# Antibody variants against a Patescibacteria nucleotidyltransferase

Target, a nucleotidyltransferase from the Patescibacteria group: MNEIIASFGKSLQRLEEVLQVQKTIIARDAAIQRFEFTVELAWKSIQQFLRVQNIVCRSPKQCLEEAFKFGLVADNPLWLKMMEDRNLTVHTYNEETAEKIYSHLKDYLEPLGELREKLEKTTG

Starting antibody Fv, numbered sequentially along each chain: VH: QVQLVQSGAEVKKPGASVKVSCKGSGYDFTLHDIHWVRQAPGQRLEWIGEIDPDDGGTKYNQKFKGRVTLTVDISASTAYMELSSLRSEDTAVYYCARSFKLSGNTILRIWGQGTLVTVSS VL: DVVMTQSPLSLPVTPGEPASISCRSSQSLVNSEGLVTLNWYLQKPGQSPQLLIYGASIRASGVPDRFSGSGSGTDFTLKISRVEAEDVGVYYCMQSVEDPPTFGQGTKVEIK

Structure prediction before any mutation:
């Protein structure tokens, strides 16, 4: 099994776990942190999968574009929204931004889960 | 847009068989399990079984084992449910649904429009 | 099979008021990974079921925020903070902790 794909799956599981609990400031901040990790592992998993297919990508945006061309992800605007929210978590923090990002996280579970399933079926 | 489109209503006599189709579009058909659920008039939803289009692997509700067969035609992006030895209590709307599995939870995200199967003498 | 029991079975509501639906399971719905495997569906009159909430508390994409879910273990609740006319229909809880997945009896929400 590819180690980075396994790590992506575990990170997604931890993100789902925290989204199942009642919202508190601590749970919200944990969810945002787990989201950051999950998105990082998602695009690196895409990168490694595509590398095995002799397709090189060097950034999250490039890797998403190549993944879409390959058929690994659907043309879903949520992917770009994910990257925007991840960038906000890294560069800007305040209560309003944290609440906005948190409110989006549940929407991201479906596209991330679909990517995980596709990676696992096609590599395993 | 992801969509499941089912075959039309059927009227059958007791003892016959029925085969309901479920055509998927807007996604890679081999990457998501197809589930079948029925609803008799005024009754709760009842899970019949599931099929993995990738390898044809199936699971059945034991209640229906021996009478139900789930298959796929990958080239047509279509799943099929065949129910044999029909009885009047098999009268129901039959749904296909595409699952979304997250951490072992079976989540029926996309549903077909339903197919009414009426079994009458 | 895991038995799912809903209450009430019929829930007449006045538009704009809250509604609450209970679902109880015969065993814990926490799976081997520690996650809750309880989902909620709405079947509007004449329509297929539609997903509302999964994992007890996570709203599906496109579901209005007036819907919320809570609970763990064996006791679960779906709440509608302000019922609208479009919310009428039958609500079902479903477990997927064990095969076969099973549904509750349904709760019919209607305008009185």
């Amino acid at each position: 099994m590819n180690e980075i794909i396994a790590s992506f799956g575990k990170s997604l599981q931890r993100l789902e776990e925290v989204l199942q609990v009642q919202k508190t400031i601590i749970a919200r901040d944990a969810a945002i942190q787990r989201f950051e990790f999950t998105v990082e592992l998602a695009w690196k998993s895409i990168q490694q999968f595509l590398r095995v297919q002799n397709i090189v990508c060097r950034s999250p945006k490039q890797c998403l574009e190549e993944a879409f061309k390959f058929g690994l992800v659907a043309d879903n605007p949520l992917w770009l929204k994910m990257m925007e929210d991840r960038n906000l978590t890294v560069h800007t923090y305040n209560e309003e931004t944290a609440e906005k990002i948190y409110s989006h996280l549940k929407d991201y579970l479906e596209p991330l889960g679909e990517l995980r399933e596709k990676l696992e079926k096609t590599t395993g | 847009q992801v969509q499941l489109v089912q075959s039309g209503a059927e009227v059958k006599k007791p003892g016959a068989s029925v085969k309901v189709s479920c055509k998927g579009s807007g996604y890679d058909f081999t990457l998501h399990d197809i589930h079948w659920v029925r609803q008799a008039p005024g009754q709760r939803l009842e899970w019949i079984g599931e099929i993995d289009p990738d390898d044809g692997g199936t699971k059945y509700n034991q209640k229906f084992k021996g009478r139900v067969t789930l298959t796929v035609d990958i080239s047509a992006s279509t799943a099929y449910m065949e129910l044999s030895s029909l009885r009047s209590e098999d009268t129901a709307v039959y749904y296909c649904a595409r699952s979304f599995k997250l951490s072992g939870n079976t989540i029926l995200r996309i549903w077909g429009q339903g197919t009414l199967v009426t079994v009458s003498s | 099979d895991v038995v799912m029991t809903q209450s009430p079975l019929s829930l007449p509501v006045t538009p704009g008021e809250p509604a609450s639906i209970s679902c109880r399971s015969s065993q814990s719905l926490v799976n081997s990974e520690g996650l809750v495997t309880l989902n909620w569906y709405l079947q509007k009159p004449g329509q297929s079921p539609q997903l509302l909430i999964y994992g007890a508390s996570i709203r599906a994409s496109g579901v209005p925020d007036r819907f919320s879910g809570s609970g763990s273990g064996t006791d679960f609740t779906l709440k509608i903070s302000r019922v609208e006319a479009e919310d009428v229909g039958v609500y079902y809880c479903m477990q997927s902790v064990e095969d076969p997945p099973t549904f509750g009896q349904g709760t019919k929400v209607e305008i009185k």

All structures and binding outcomes here are computer predictions, not measurements.

## 1. Light Ile58 to Thr

Light Ile58, in CDR-L2, rests against target Leu19, Gln20, Lys106 and Leu109. Does changing it to Thr reduce binding?

Result: Yes, predicted binding falls sharply, and the starting design remains the current lead. The candidate cannot be placed reliably on the target. Smaller, polar threonine probably covers the two leucines poorly.

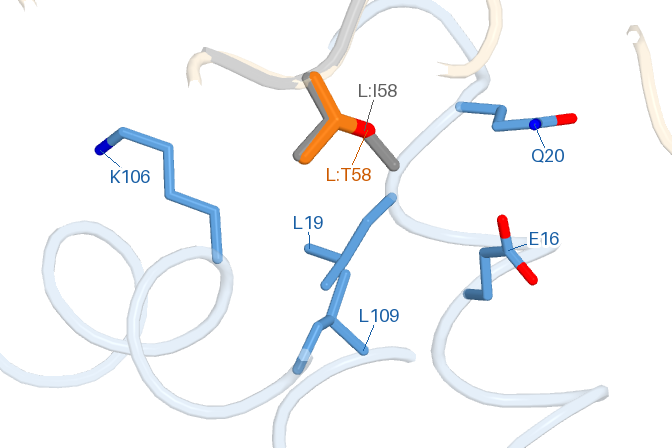
Light Ile58 to Thr, overlaid on the earlier pose, with the old side chain gray, the new orange, and target Leu19, Gln20, Lys106 and Leu109 blue. Throughout, dashed lines are the polar contacts of just the one model drawn; some don't hold up in repeat predictions, and the text doesn't count them.

## 2. Heavy Lys101 to Arg

Heavy Lys101, in CDR-H3, hydrogen-bonds through its backbone to target Glu117. What is Arg likely to do to binding?

Result: Likely diminish it, so lysine stays. No dependable pose emerges. Since the charge is preserved, arginine's broader tip may be the difficulty.

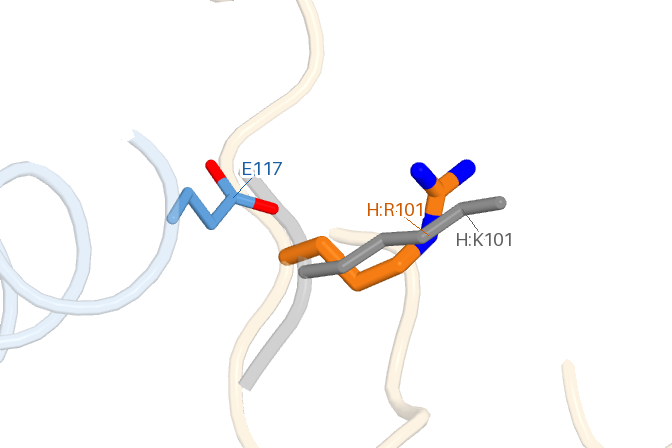
Heavy Lys101 to Arg, beside target Glu117.

## 3. Light Ala60 to Leu

Light Ala60, in CDR-L2, makes no lasting contact with the target. True or false: compared with the current lead, Leu here changes binding very little.

Result: False; predicted binding improves, and this candidate becomes the current lead. Leucine makes no lasting contact either, so the contacts leave the gain unexplained.

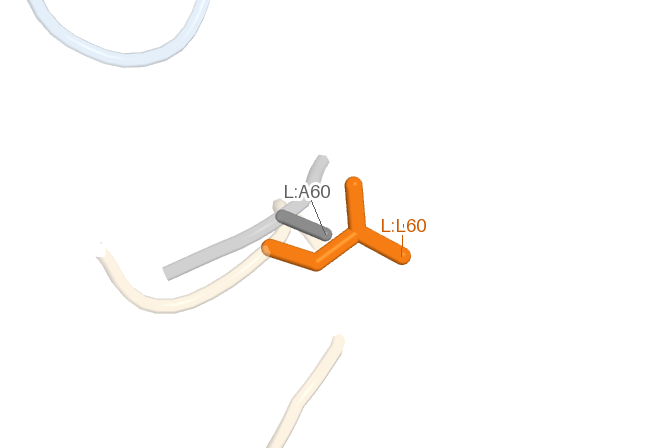
Light Ala60 to Leu, with no target residue near enough to draw.

## 4. Light Arg59 to Gly

Light Arg59, in CDR-L2, grazes target Lys106. Does Gly favour binding or disfavour it?

Result: It favours binding in the model and joins light Leu60 in the current lead. Glycine also only brushes Lys106, so the benefit plausibly comes from removing one positive charge near another.

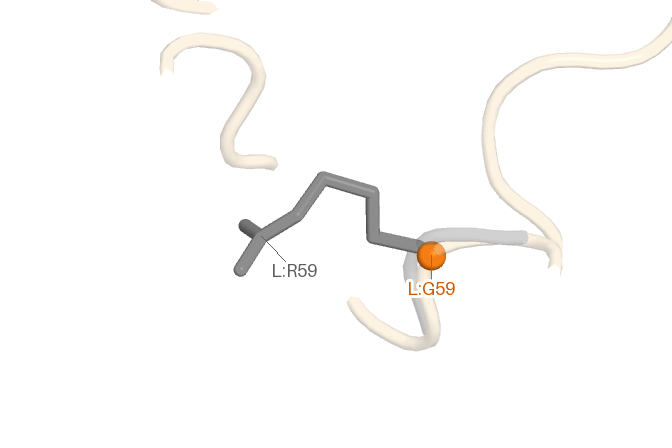
Light Arg59 to Gly, with no target residue near enough to draw.

## 5. Heavy Thr30 to Tyr

The backbone of heavy Thr30, in CDR-H1, hydrogen-bonds to target Lys121. Is Tyr a neutral change as far as binding goes?

Result: Yes, it is predicted to be about neutral and is not kept. The bond persists, and the backbone of light Gly55 gains one to target Gln20. A contact made through the backbone may depend little on the side chain.

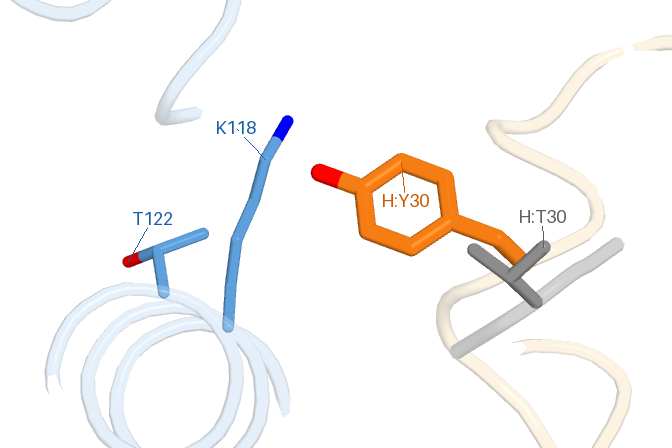
Heavy Thr30 to Tyr, near target Lys118 and Thr122.

## 6. Heavy Ser103 to Arg

Heavy Ser103, in CDR-H3, hydrogen-bonds to target Glu16. Does Arg help or hurt?

Result: It hurts predicted binding badly and is dropped. The model finds no convincing arrangement for the complex. Arginine can pair with glutamate, but it probably lacks room where serine fits.

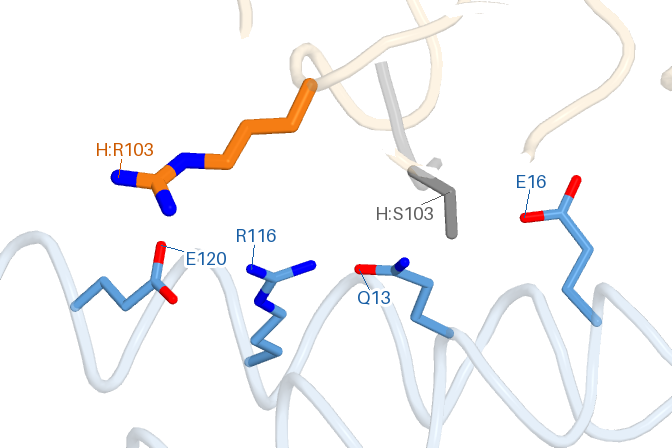
Heavy Ser103 to Arg, overlaid on the earlier pose, with target Gln13, Glu16, Arg116 and Glu120.

## 7. Light Leu35 to Ser

Light Leu35, in CDR-L1, lies against target Gln13, Glu16 and Glu17. Does changing it to Ser reduce binding?

Result: No, predicted binding roughly holds, though the current lead keeps leucine. Serine just skims Gln13 and Glu16. Light Glu33 trades packing against target Gln13 for a salt bridge to target Arg116, the backbone bond to target Gln20 passes from light Val36 to light Gly55, and light Tyr54 leaves target Leu109. These gains and losses may cancel.

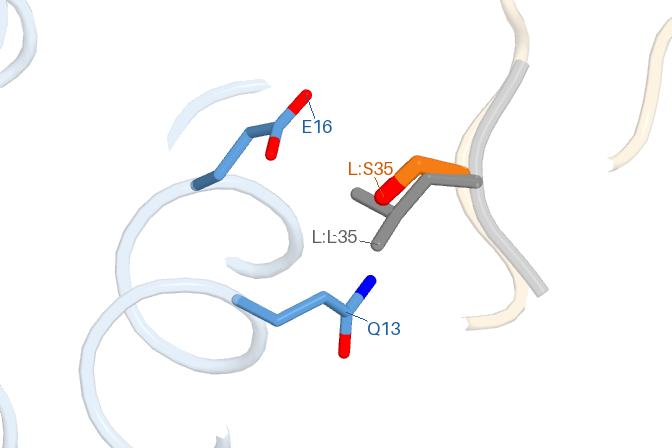
Light Leu35 to Ser, with the old binder overlaid on the new pose, near target Gln13 and Glu16.

## 8. Light Tyr54 to Val

Light Tyr54, a framework residue, leans on target Leu109. What is Val likely to do to binding?

Result: Likely diminish it, so tyrosine stays. Valine holds no consistent contact, perhaps because it is too short. New backbone hydrogen bonds from light Glu33, Gly59 and Ser61 to target Gln13, Lys106 and Asp107, respectively, apparently fail to compensate.

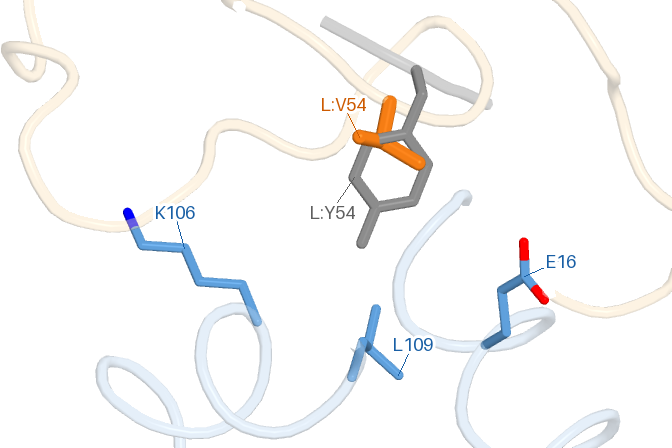
Light Tyr54 to Val, with target Glu16, Lys106 and Leu109.

## 9. Heavy Arg98 to Gln

Heavy Arg98, in CDR-H3, forms a salt bridge with target Glu114. True or false: compared with the current lead, Gln here changes binding very little.

Result: False; computed binding deteriorates, and arginine is retained. Glutamine has no stable target partner. Heavy Asp28 gains a salt bridge to target Lys118 and heavy Leu31 meets Glu114, but the lost charge pair seems to matter more.

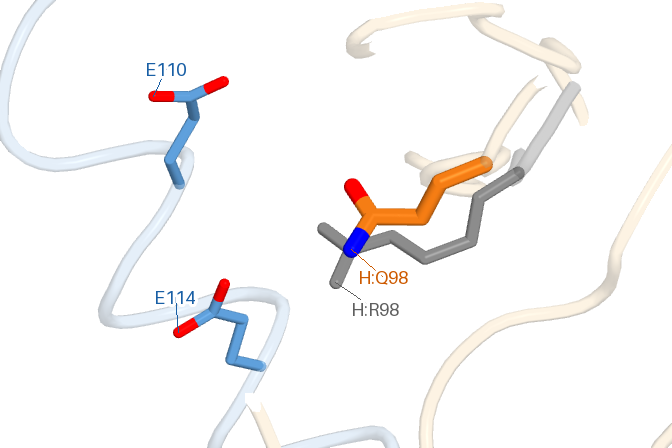
Heavy Arg98 to Gln, with target Glu110 and Glu114.

## 10. Light Leu35 to His

In the current lead, light Leu35 covers target Gln13, Glu16 and Glu17. Does His favour binding or disfavour it?

Result: It strongly disfavours predicted binding and is set aside. There is no trustworthy pose to inspect. Because serine is tolerated, the rigid ring is a likelier cause than polarity alone.

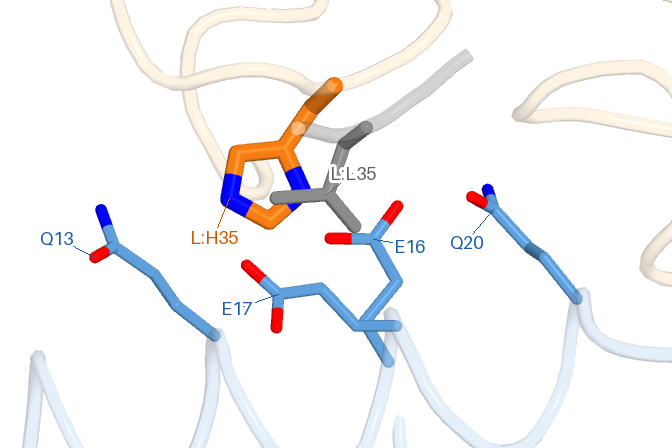
Light Leu35 to His, with target Gln13, Glu16, Glu17 and Gln20.

## 11. Light Tyr54 to Glu

Light Tyr54 sits against target Leu109. Is Glu a neutral change for binding?

Result: No, it is predicted to be highly detrimental, and tyrosine stays. The candidate's placement is uncertain. Like valine, glutamate removes the ring, and it may also put a negative charge beside nonpolar Leu109 and acidic target Glu16.

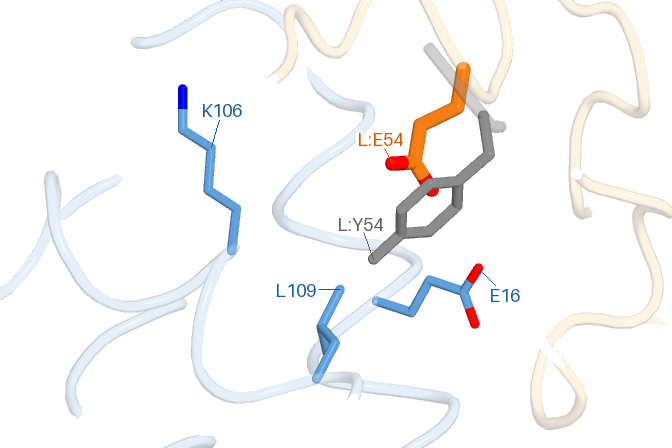
Light Tyr54 to Glu, with target Glu16, Lys106 and Leu109.

## 12. Light Leu35 to Phe

Light Leu35 meets a helical target surface at Gln13, Glu16 and Glu17. Does Phe help or hurt?

Result: It hurts modelled binding, so leucine remains. Phenylalanine touches the same residues, but light Glu33, Val36 and Tyr54 lose their respective contacts with target Gln13, Gln20 and Leu109. As with histidine, a ring seems to fit poorly, here perhaps nudging its neighbours away.

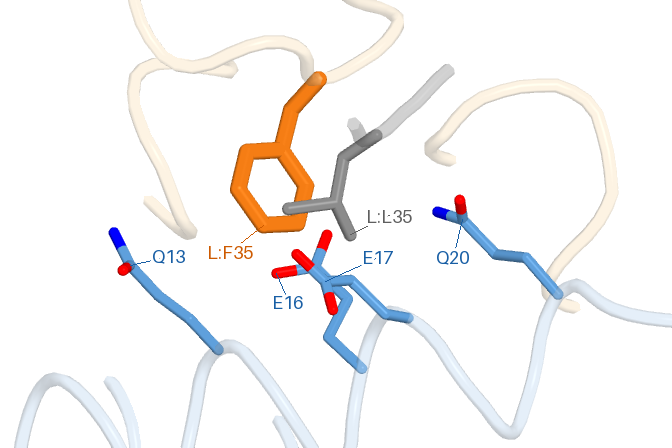
Light Leu35 to Phe, with target Gln13, Glu16, Glu17 and Gln20.

## 13. Light Ser57 to Ala

Light Ser57, in CDR-L2, hydrogen-bonds to the backbone of target Gln20. Does changing it to Ala reduce binding?

Result: No, it increases predicted binding, making this candidate the current lead. Alanine nestles against Gln20, and light Ser61 gains a hydrogen bond to target Asp107. The old bond may have done little to repay the cost of stripping water from the hydroxyl.

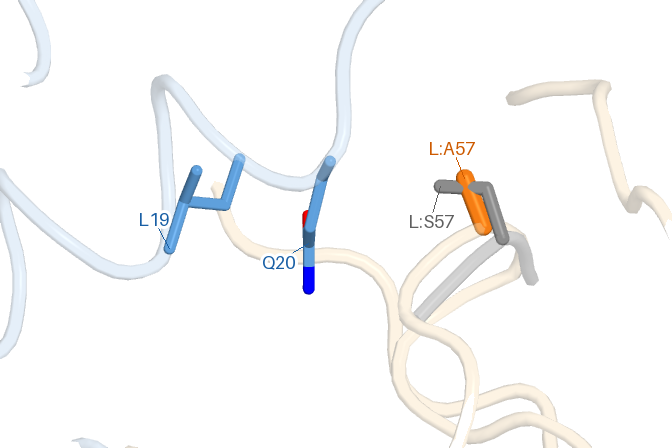
Light Ser57 to Ala, with target Leu19 and Gln20.

## 14. Light Ile58 to Lys

Light Ile58 now contacts target Leu19, Gln20 and Leu109. What is Lys likely to do to binding?

Result: Likely diminish it greatly, so isoleucine stays. The complex has no reliable pose. Together with the threonine result, this suggests that the patch needs nonpolar cover.

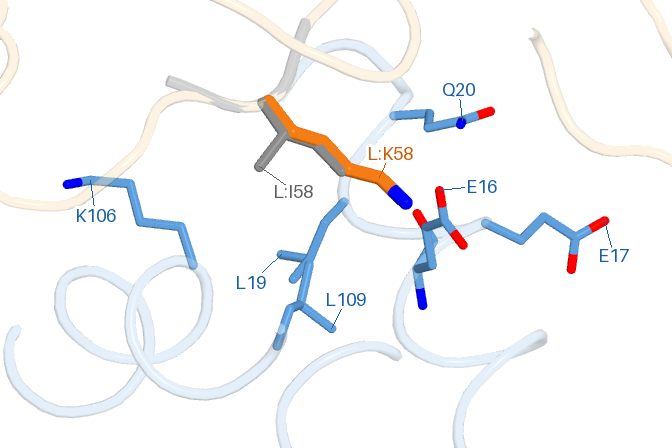
Light Ile58 to Lys, overlaid on the earlier pose, with target Leu19, Gln20, Lys106 and Leu109.

## 15. Heavy Lys101 to Gly

Heavy Lys101 now only brushes target Glu117. True or false: compared with the current lead, Gly here changes binding very little.

Result: False; predicted binding deteriorates, and lysine is kept. Glycine makes a backbone hydrogen bond to target Arg116 but may loosen CDR-H3. The contacts do not explain why lysine outranks both glycine and arginine.

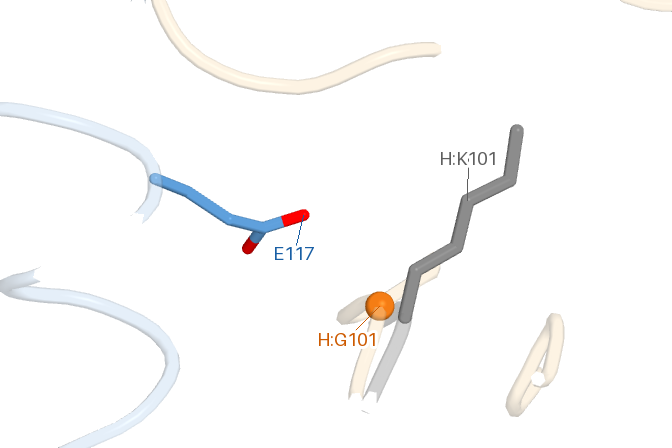
Heavy Lys101 to Gly, beside target Glu117.

## What this target wants

The best design carries light Ser57 to Ala, Arg59 to Gly and Ala60 to Leu. It ranks far above the start in predicted binding, and its interface is modelled with moderate confidence.

Its sequence: VH: QVQLVQSGAEVKKPGASVKVSCKGSGYDFTLHDIHWVRQAPGQRLEWIGEIDPDDGGTKYNQKFKGRVTLTVDISASTAYMELSSLRSEDTAVYYCARSFKLSGNTILRIWGQGTLVTVSS VL: DVVMTQSPLSLPVTPGEPASISCRSSQSLVNSEGLVTLNWYLQKPGQSPQLLIYGAAIGLSGVPDRFSGSGSGTDFTLKISRVEAEDVGVYYCMQSVEDPPTFGQGTKVEIK

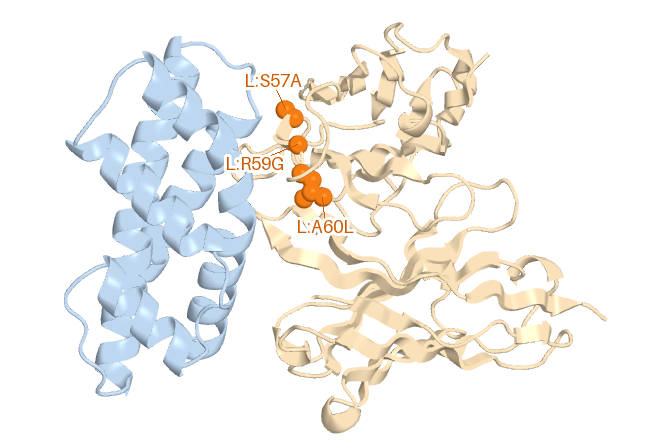
The final complex, with the target pale blue, the binder pale orange and the changed side chains as orange spheres.

The predictions favour nonpolar cover over the target's helices, with light Ile58 on Leu19 and Leu109 and the ring of light Tyr54 on Leu109. They also favour positive heavy Arg98 opposite target Glu114, and small, hydrogen-bonding heavy Ser103 at target Glu16. Packing by heavy Phe100 and Leu102, and salt bridges from heavy Asp52 and Arg109 to target Lys121 and Glu110, appear in the model but go untested.

In CDR-L2, the model prefers alanine at light 57, glycine over arginine at light 59 and, for unclear reasons, leucine at light 60. It disfavours polar or charged residues at light 58, short or acidic ones at light 54, rings at light 35, arginine at heavy 103, loss of charge at heavy 98, and arginine or glycine in place of heavy Lys101.